# Mutating a nanobody against HxsD

The target is the His-Xaa-Ser system protein HxsD from Gammaproteobacteria.

Target sequence: MHVDKAKKRIAKQVKKGFKGYPQISIEYFGTDASCATVVVVQFTLEEGSEVQEERFASQSDARENETIQTALIKIIDRANAISVIQVPTLTLIK

Starting nanobody, numbered sequentially rather than by an antibody scheme: QVQLQESGGGLVQAGGSLRLSCAASERIDRFFFMGWYRQAPGKEREFVATIGPRGNTNYADSVKGRFTISRDNAKNTVYLQMNSLKPEDTAVYYCAALEIRDGSADDYWGQGTQVTVSS

Modelled complex:
């Protein structure tokens, strides 16, 4: 899937806001706000349940990485997630 | 390459039960999700149930209370116990597995097994 199409589909889901569970949460991390070197995906089946987590590493900005963005779409679809939440800004790591 | 093989489909009267099996060619504890999807003629494929590596299960509303997904890691097999079957459960049932590694997600599907529920 082209990266622009994947980003648009994810943004559409995030724009819907929280609508319950199951939930997918996406957080980008980097040493610099211009480059996300890690993305963390968390799946929560019900409120208060144990979180299932996966991490993706990237040598360049993960937000522009077609393989990673396509993987996020596949996770959202297979999870049958009702909500997709994205932490709004890149989280800086020391 | 991961292969998924469904079995256990067939013809059953309404109110009856069937158990579907999905045997994987690889260890199933490597998958982020395994689950079942179904497609009736002329309809889109729909979600039925998933199970995660820790045994956490998720069900479509239409099957909650009637269907139970389970897994046996020693046999690399996922099961779908279908009770109180209704004609609207008639469909081809597909096993699917999602693997995440090395920054990518791989989606594996079986060929499907037919379930037919007669009134």

All structures and effects on binding described here are computed predictions, not measurements.

## 1. Asn56Leu

Problem: How does the binder fare with Asn56Leu in CDR2?

Solution: The calculation favors it. Asn56 only grazes target Phe43, Leu45 and Gln52, whereas leucine settles against Leu45 in a target loop. A nonpolar side chain probably suits this hydrophobic neighbor better than an amide does. The mutant becomes the parent sequence.

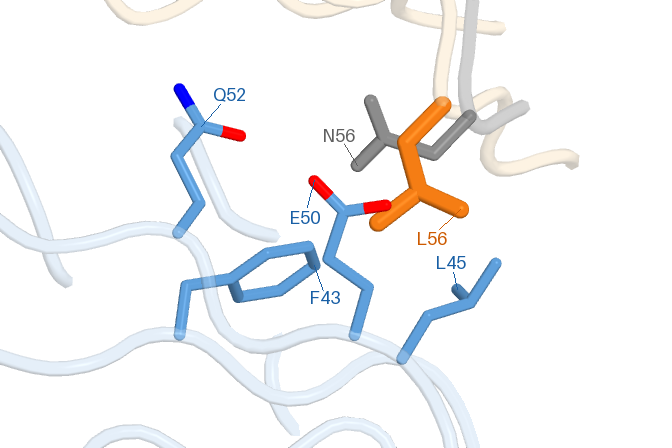
Asn56Leu, with the old side chain gray, the new one orange, and target Phe43, Leu45, Glu50 and Gln52 blue. These views use one predicted model apiece and draw its polar contacts as dashes; the description keeps to bonds found in a majority of the models.

## 2. Phe33Ile/Arg54Gln/Leu56Ala

Problem: What follows from Phe33Ile/Arg54Gln/Leu56Ala, spanning CDR1 and CDR2?

Solution: The calculation is roughly indifferent, so the parent sequence stays. Ile33 keeps the phenylalanine's contacts with target Phe43, Arg78 and Ala79. Gln54 gives up the salt bridge to target Glu50, while Ala56 still reaches target Leu45 and adds Glu46. Preserved nonpolar contacts may explain the tolerance.

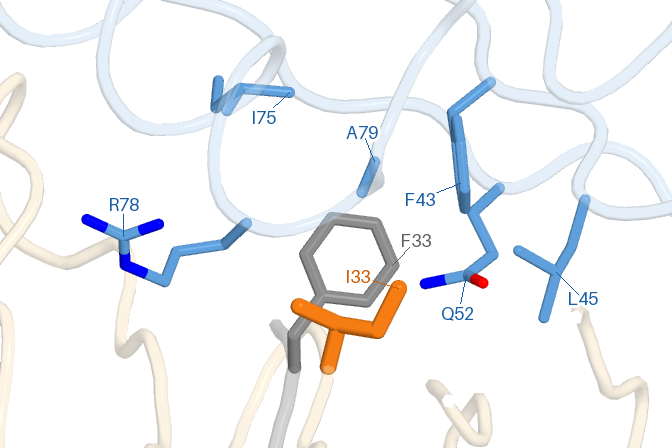
Phe33Ile beside target Phe43, Arg78 and Ala79.

## 3. Phe32Asn/Asn58Tyr/Ser104Thr

Problem: Phe32Asn/Asn58Tyr/Ser104Thr alters each CDR. What is the result?

Solution: This mutant is disfavored. Asn32 hydrogen-bonds to target Glu54 but loses the phenylalanine's packing and its backbone hydrogen bond to target Gln52. Tyr58 trades target Leu45 and Ala79 for Tyr21 and Pro22, and residue 104 remains peripheral. Lost packing may be the cost, though no mutation can be singled out.

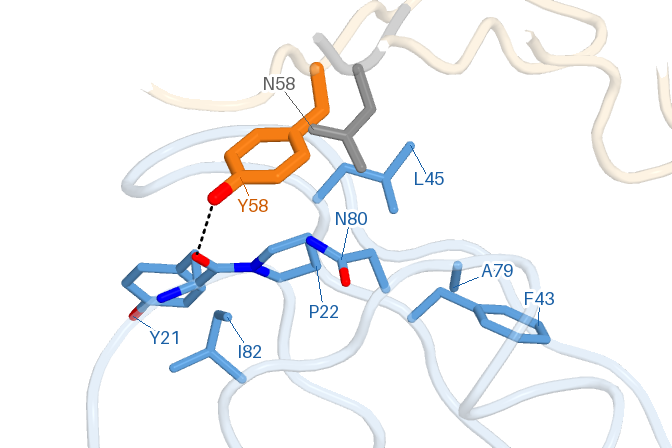
Asn58Tyr with target Tyr21, Pro22, Leu45 and Ala79.

## 4. Gly103Tyr

Problem: What does Gly103Tyr do in CDR3?

Solution: The calculation disfavors it. Gly103 lies at the fringe of target Phe56, Thr67 and Ile68. Tyrosine reaches target Ala57, but binder Phe32 loses touch with target Ile75. The bulky ring may shift how the binder sits.

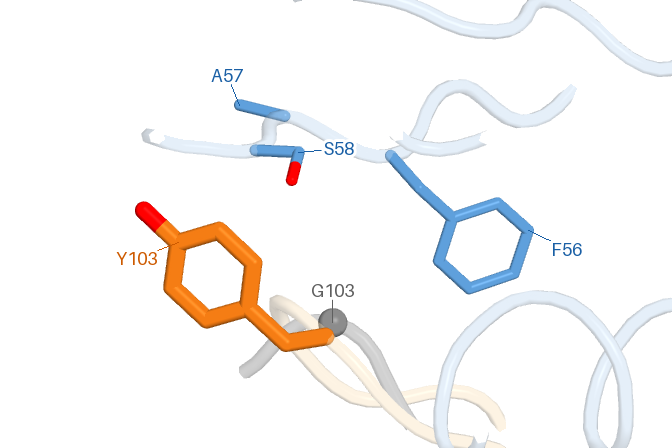
Gly103Tyr near target Phe56, Ala57 and Ser58.

## 5. Ile100Tyr

Problem: How does the CDR3 mutant Ile100Tyr compare with the parent sequence?

Solution: It is disfavored. Ile100 rests against target Glu54, Phe56 and Ile75, of which tyrosine keeps only Phe56. Despite some new contacts elsewhere, hydrogen bonds from binder Phe32 to target Gln52 and from binder Tyr37 to target Arg78 disappear. Isoleucine seems a better fit between the target's strand and helix.

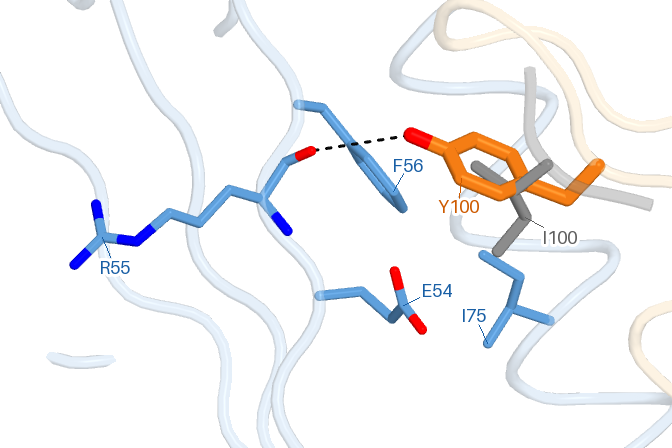
Ile100Tyr with target Glu54, Phe56 and Ile75.

## 6. Pro53Ala/Arg54Leu/Asp107Glu

Problem: What is the effect of Pro53Ala/Arg54Leu/Asp107Glu, in CDR2 and CDR3?

Solution: The combination is favored and becomes the parent sequence. Where proline leaned on target Gln52, Ala53 makes a backbone hydrogen bond. Leu54 gives up the salt bridge to target Glu50 and lies along Glu50 and Gln52. The longer Glu107 keeps the salt bridge to target Arg78 and adds packing against Lys74 and Arg78. Binder Tyr37 also gains hydrogen bonds to target Arg78 and Asn80. Any of the mutations could account for the gain.

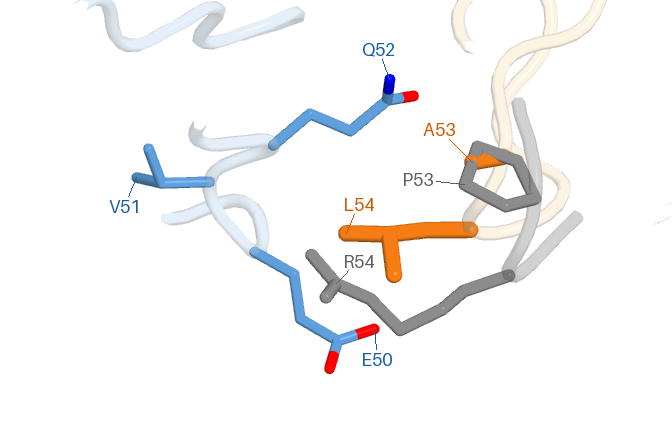
Arg54Leu and Pro53Ala beside target Glu50, Val51 and Gln52.

## 7. Phe33Asp/Ala105Trp/Glu107Trp

Problem: How does Phe33Asp/Ala105Trp/Glu107Trp, in CDR1 and CDR3, turn out?

Solution: The calculation strongly disfavors it, and the binder docks differently. Asp33 leaves its largely nonpolar site and ends up near the like charge of target Glu54. The tryptophans abandon target Lys74 and Arg78 on the helix for the strand region around Gln52. Losing both hydrophobic packing and charge pairing plausibly unseats the binder.

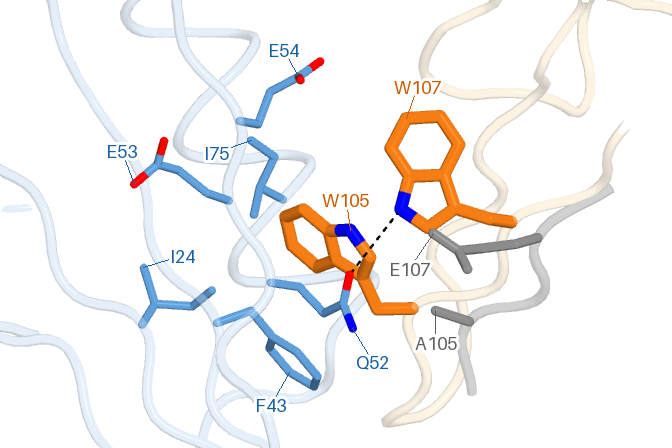
Ala105Trp and Glu107Trp near target Phe43, Gln52 and Glu54, with the old binder laid onto the new pose.

## 8. Phe33Trp/Gly103Leu/Ala105Phe

Problem: Phe33Trp/Gly103Leu/Ala105Phe enlarges residues in CDR1 and CDR3. What happens?

Solution: It is strongly disfavored, and the binder cannot be placed reliably. In the parent sequence, Phe33 already meets target Phe43, Arg78 and Ala79, and Ala105 sits against target Ala71 and Lys74. Crowding is a reasonable guess, but there are no dependable new contacts to confirm it.

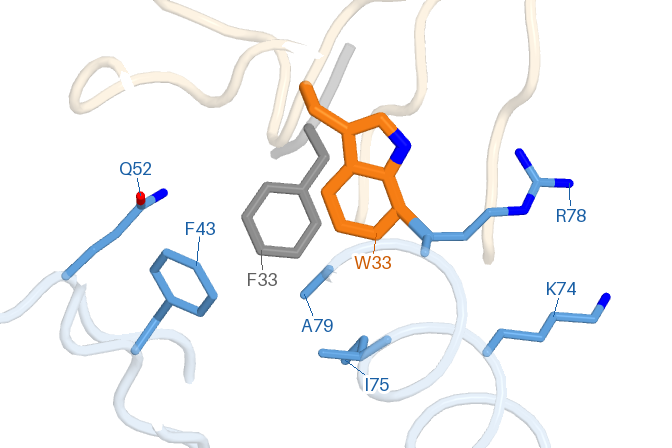
Phe33Trp with target Phe43, Ile75, Arg78 and Ala79.

## 9. Asp102Arg

Problem: What comes of reversing a CDR3 charge with Asp102Arg?

Solution: The reversal is disfavored by the calculation. Neither residue makes a lasting contact with the target, so the contacts do not explain this result.

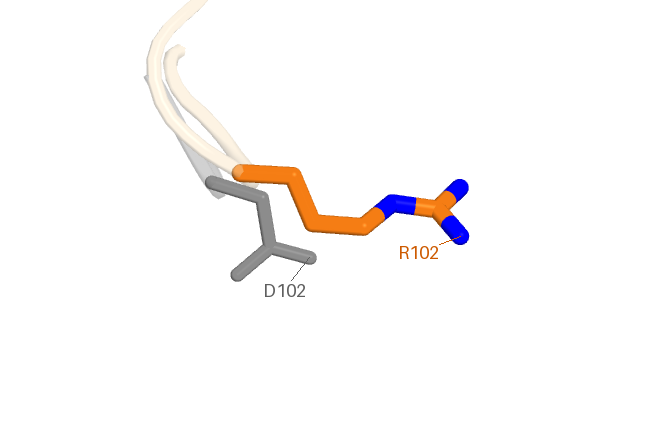
Asp102Arg, with no target residue close enough to draw.

## 10. Glu107Arg

Problem: How does the binder respond to Glu107Arg in CDR3?

Solution: The calculation strongly disfavors this mutant. Glu107 pairs with target Arg78 and lies beside target Lys74, while the arginine version has no trustworthy docked structure. It probably replaces attraction with repulsion at this basic patch.

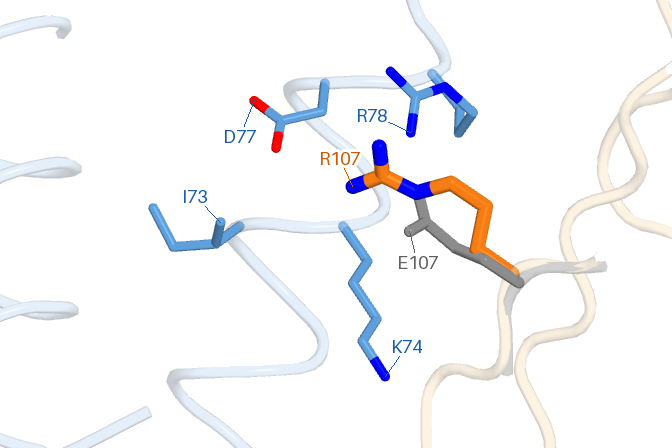
Glu107Arg laid onto the earlier design's pose, near target Lys74, Asp77 and Arg78.

## 11. Leu98Asp

Problem: What is the outcome of Leu98Asp in CDR3?

Solution: It is heavily disfavored, leaving the binding mode uncertain. Leu98 nestles against Lys74, Ile75 and Arg78 of the target helix. Although the nearby positive charges might seem to invite an acid, lysine and arginine also have long hydrocarbon stems. Aspartate likely loses packing against them and pays a price for shedding water.

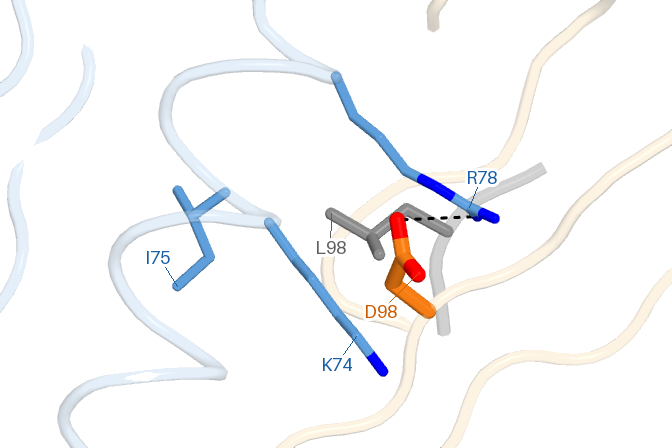
Leu98Asp beside target Lys74, Ile75 and Arg78.

## 12. Phe33Val/Leu54Glu/Gly103Asp

Problem: Where does Phe33Val/Leu54Glu/Gly103Asp, with a mutation in each CDR, leave the design?

Solution: It comes out about level, and the parent sequence is kept. Val33 retains only target Arg78, binder Glu54 sits near the like-charged target Glu50, and backbone hydrogen bonds to target Gln52 are lost. Asp103 stays at the margin. New contacts may compensate: binder Phe32 meets target Phe43 and Ile75, and binder Asp102 forms a main-chain hydrogen bond with target Ala57.

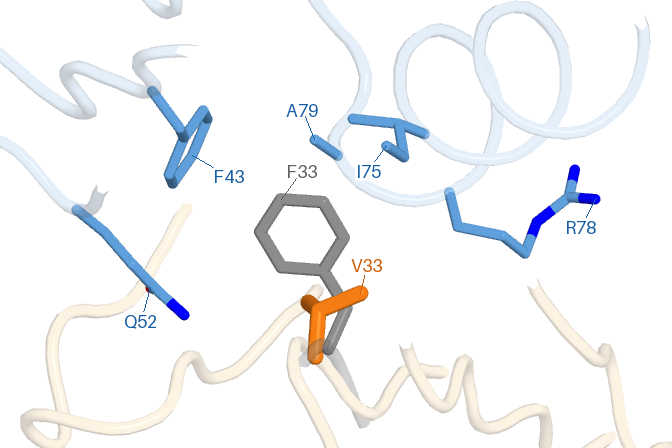
Phe33Val with target Phe43, Ile75, Arg78 and Ala79.

## 13. Phe32Tyr/Phe33Asn/Leu98Phe

Problem: What does the calculation make of Phe32Tyr/Phe33Asn/Leu98Phe, in CDR1 and CDR3?

Solution: It strongly disfavors the mutant and finds no convincing placement. In the parent sequence, Phe32 lines the target strand from Gln52 to Glu54, while Phe33 and Leu98 both touch target Arg78. A polar residue at 33 or a rigid ring at 98 could disrupt that packing, but their effects are not separated.

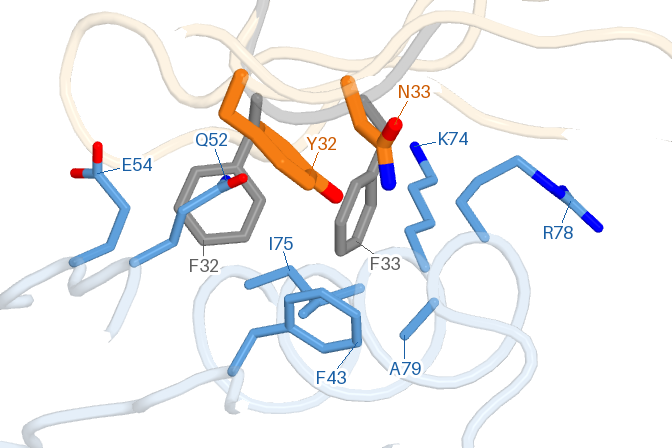
Phe32Tyr and Phe33Asn laid onto the earlier design's pose, near target Phe43, Gln52 and Arg78.

## 14. Phe32Lys/Leu54Val/Ile100Asn

Problem: How does Phe32Lys/Leu54Val/Ile100Asn, spread across the CDRs, perform?

Solution: This set is strongly disfavored, and its position on the target is unresolved. Phe32 and Ile100 normally cover the target stretch from Gln52 to Phe56, with binder Leu54 against target Glu50 and Gln52. Charged and polar replacements at 32 and 100 may strip away useful nonpolar surface, and the valine's share is unknown.

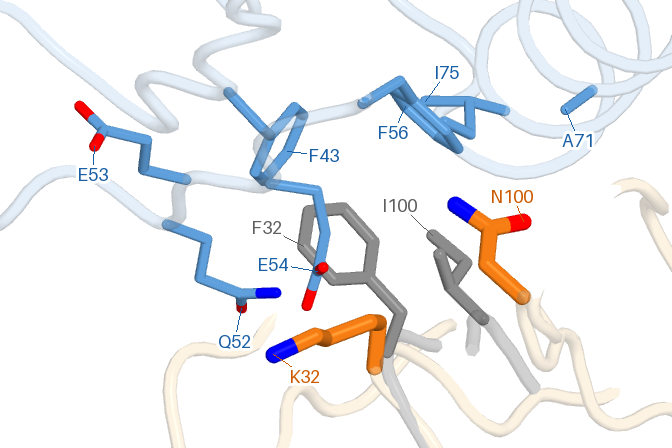
Phe32Lys and Ile100Asn laid onto the earlier design's pose, near target Gln52, Glu54, Phe56 and Ile75.

## 15. Leu56Phe

Problem: What happens with Leu56Phe in CDR2?

Solution: Phenylalanine is disfavored. It keeps the leucine's contact with target Leu45 and adds target Glu50. However, binder Asn58 leaves Leu45 and bonds to the backbone of target Asn80, while binder Tyr37 loses its hydrogen bond to Asn80. The larger ring may disturb the surrounding contacts.

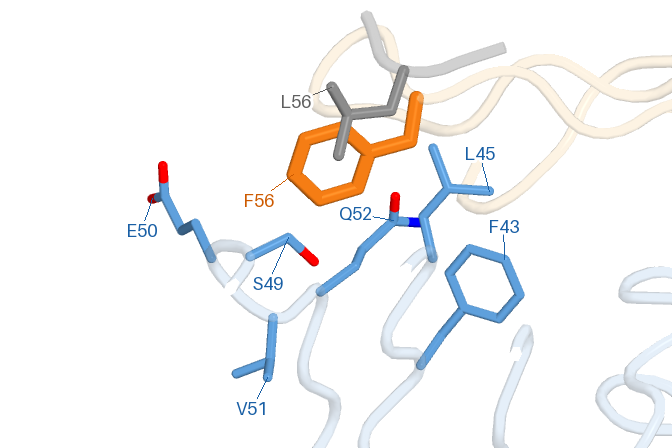
Leu56Phe beside target Phe43, Leu45 and Glu50.

## 16. Phe33Thr/Leu98Phe/Glu107Asp

Problem: What results from Phe33Thr/Leu98Phe/Glu107Asp, in CDR1 and CDR3?

Solution: The calculation disfavors it by a wide margin and yields no reliable complex. Each of the replaced residues touches target Arg78, so changing them together probably spoils the fit around that side chain. The blame cannot be assigned to any one of them.

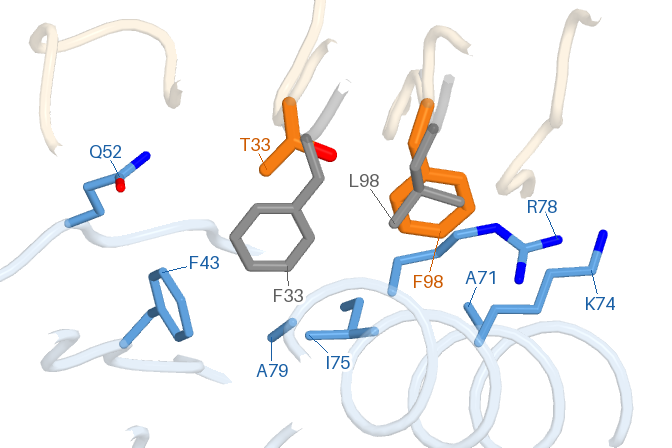
Leu98Phe and Phe33Thr with target Phe43, Lys74, Ile75 and Arg78.

## 17. Glu107Trp

Problem: What does Glu107Trp in CDR3 do on its own?

Solution: It is strongly disfavored, with no dependable binding geometry. Tryptophan cannot reproduce the glutamate's salt bridge to target Arg78, and its bulk may fit poorly beside target Lys74. Together with Glu107Arg, this suggests that the site prefers an acid.

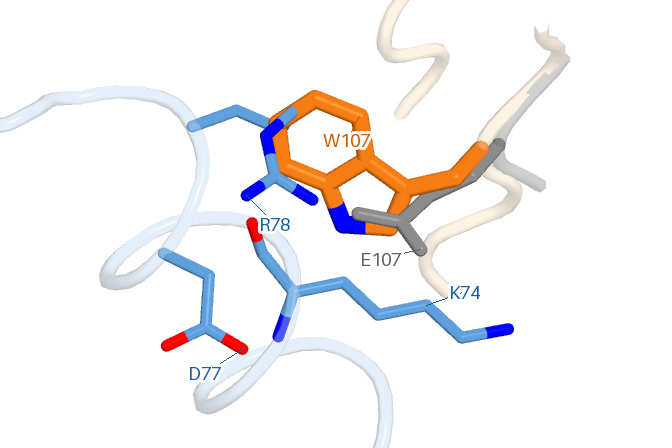
Glu107Trp laid onto the earlier design's pose, near target Lys74, Asp77 and Arg78.

## 18. Phe32Tyr/Ala105Glu/Glu107Asp

Problem: How does Phe32Tyr/Ala105Glu/Glu107Asp, in CDR1 and CDR3, compare with the parent sequence?

Solution: The calculation strongly disfavors it. Tyr32 keeps the backbone hydrogen bond to target Gln52, and Asp107 forms salt bridges with target Lys74 and Arg78. Glu105 still touches the helix but lacks the alanine's backbone hydrogen bond to Lys74, and binder Tyr37 loses its bonds to the side chains of target Arg78 and Asn80. These losses may contribute, though the contacts do not fully explain so large a drop.

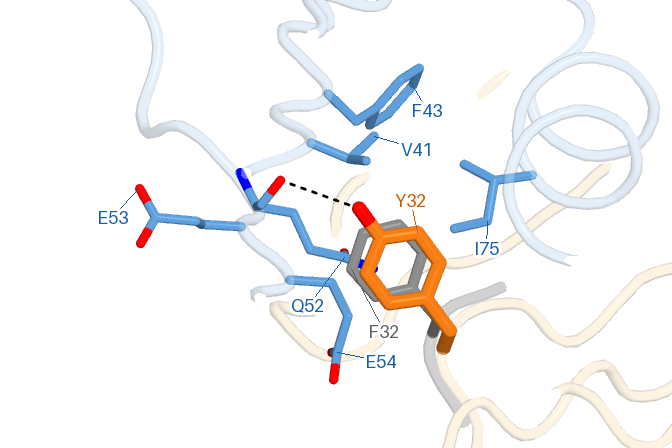
Phe32Tyr with target Gln52, Glu54 and Ile75.

## The resulting design

The best design overall is mutant 6, which carries Pro53Ala/Arg54Leu/Asn56Leu/Asp107Glu relative to the start. The calculation strongly favors it over the starting nanobody, and its interface is predicted with moderate confidence.

Final sequence: QVQLQESGGGLVQAGGSLRLSCAASERIDRFFFMGWYRQAPGKEREFVATIGALGLTNYADSVKGRFTISRDNAKNTVYLQMNSLKPEDTAVYYCAALEIRDGSADEYWGQGTQVTVSS

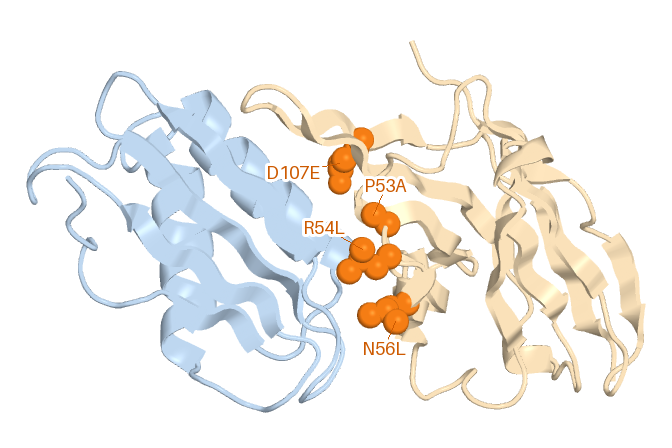
The whole final complex, with the target pale blue, the binder pale orange, and side chains that differ from the start as orange spheres.

## What HxsD wants from a binder

The predictions favor a binder that combines nonpolar packing with a well-placed acid along the target helix bearing Lys74, Ile75 and Arg78. On the binder, this means leucine at 98, isoleucine at 100 and glutamate at 107, supported by framework Tyr37, Phe47 and Trp109. Phenylalanine suits position 33, where isoleucine and valine are tolerated in combinations. Small Ala105 also fits the helix, although its replacements appear only alongside other mutations.

Along the target's strand and loop, the favored design uses binder Phe32 and Ala53 for backbone hydrogen bonds to target Gln52. Binder Leu56 and Asn58 cover target Leu45, with leucine preferred at 56 over asparagine or phenylalanine. Binder position 54 appears not to need a positive charge.

The predictions argue against an acid at binder position 98, arginine or tryptophan at 107, tyrosine at 100 or 103, and arginine at 102. Polar residues or tryptophan at 33, replacements for Phe32 and larger residues at 105 are also suspect, though only on evidence from combined mutations.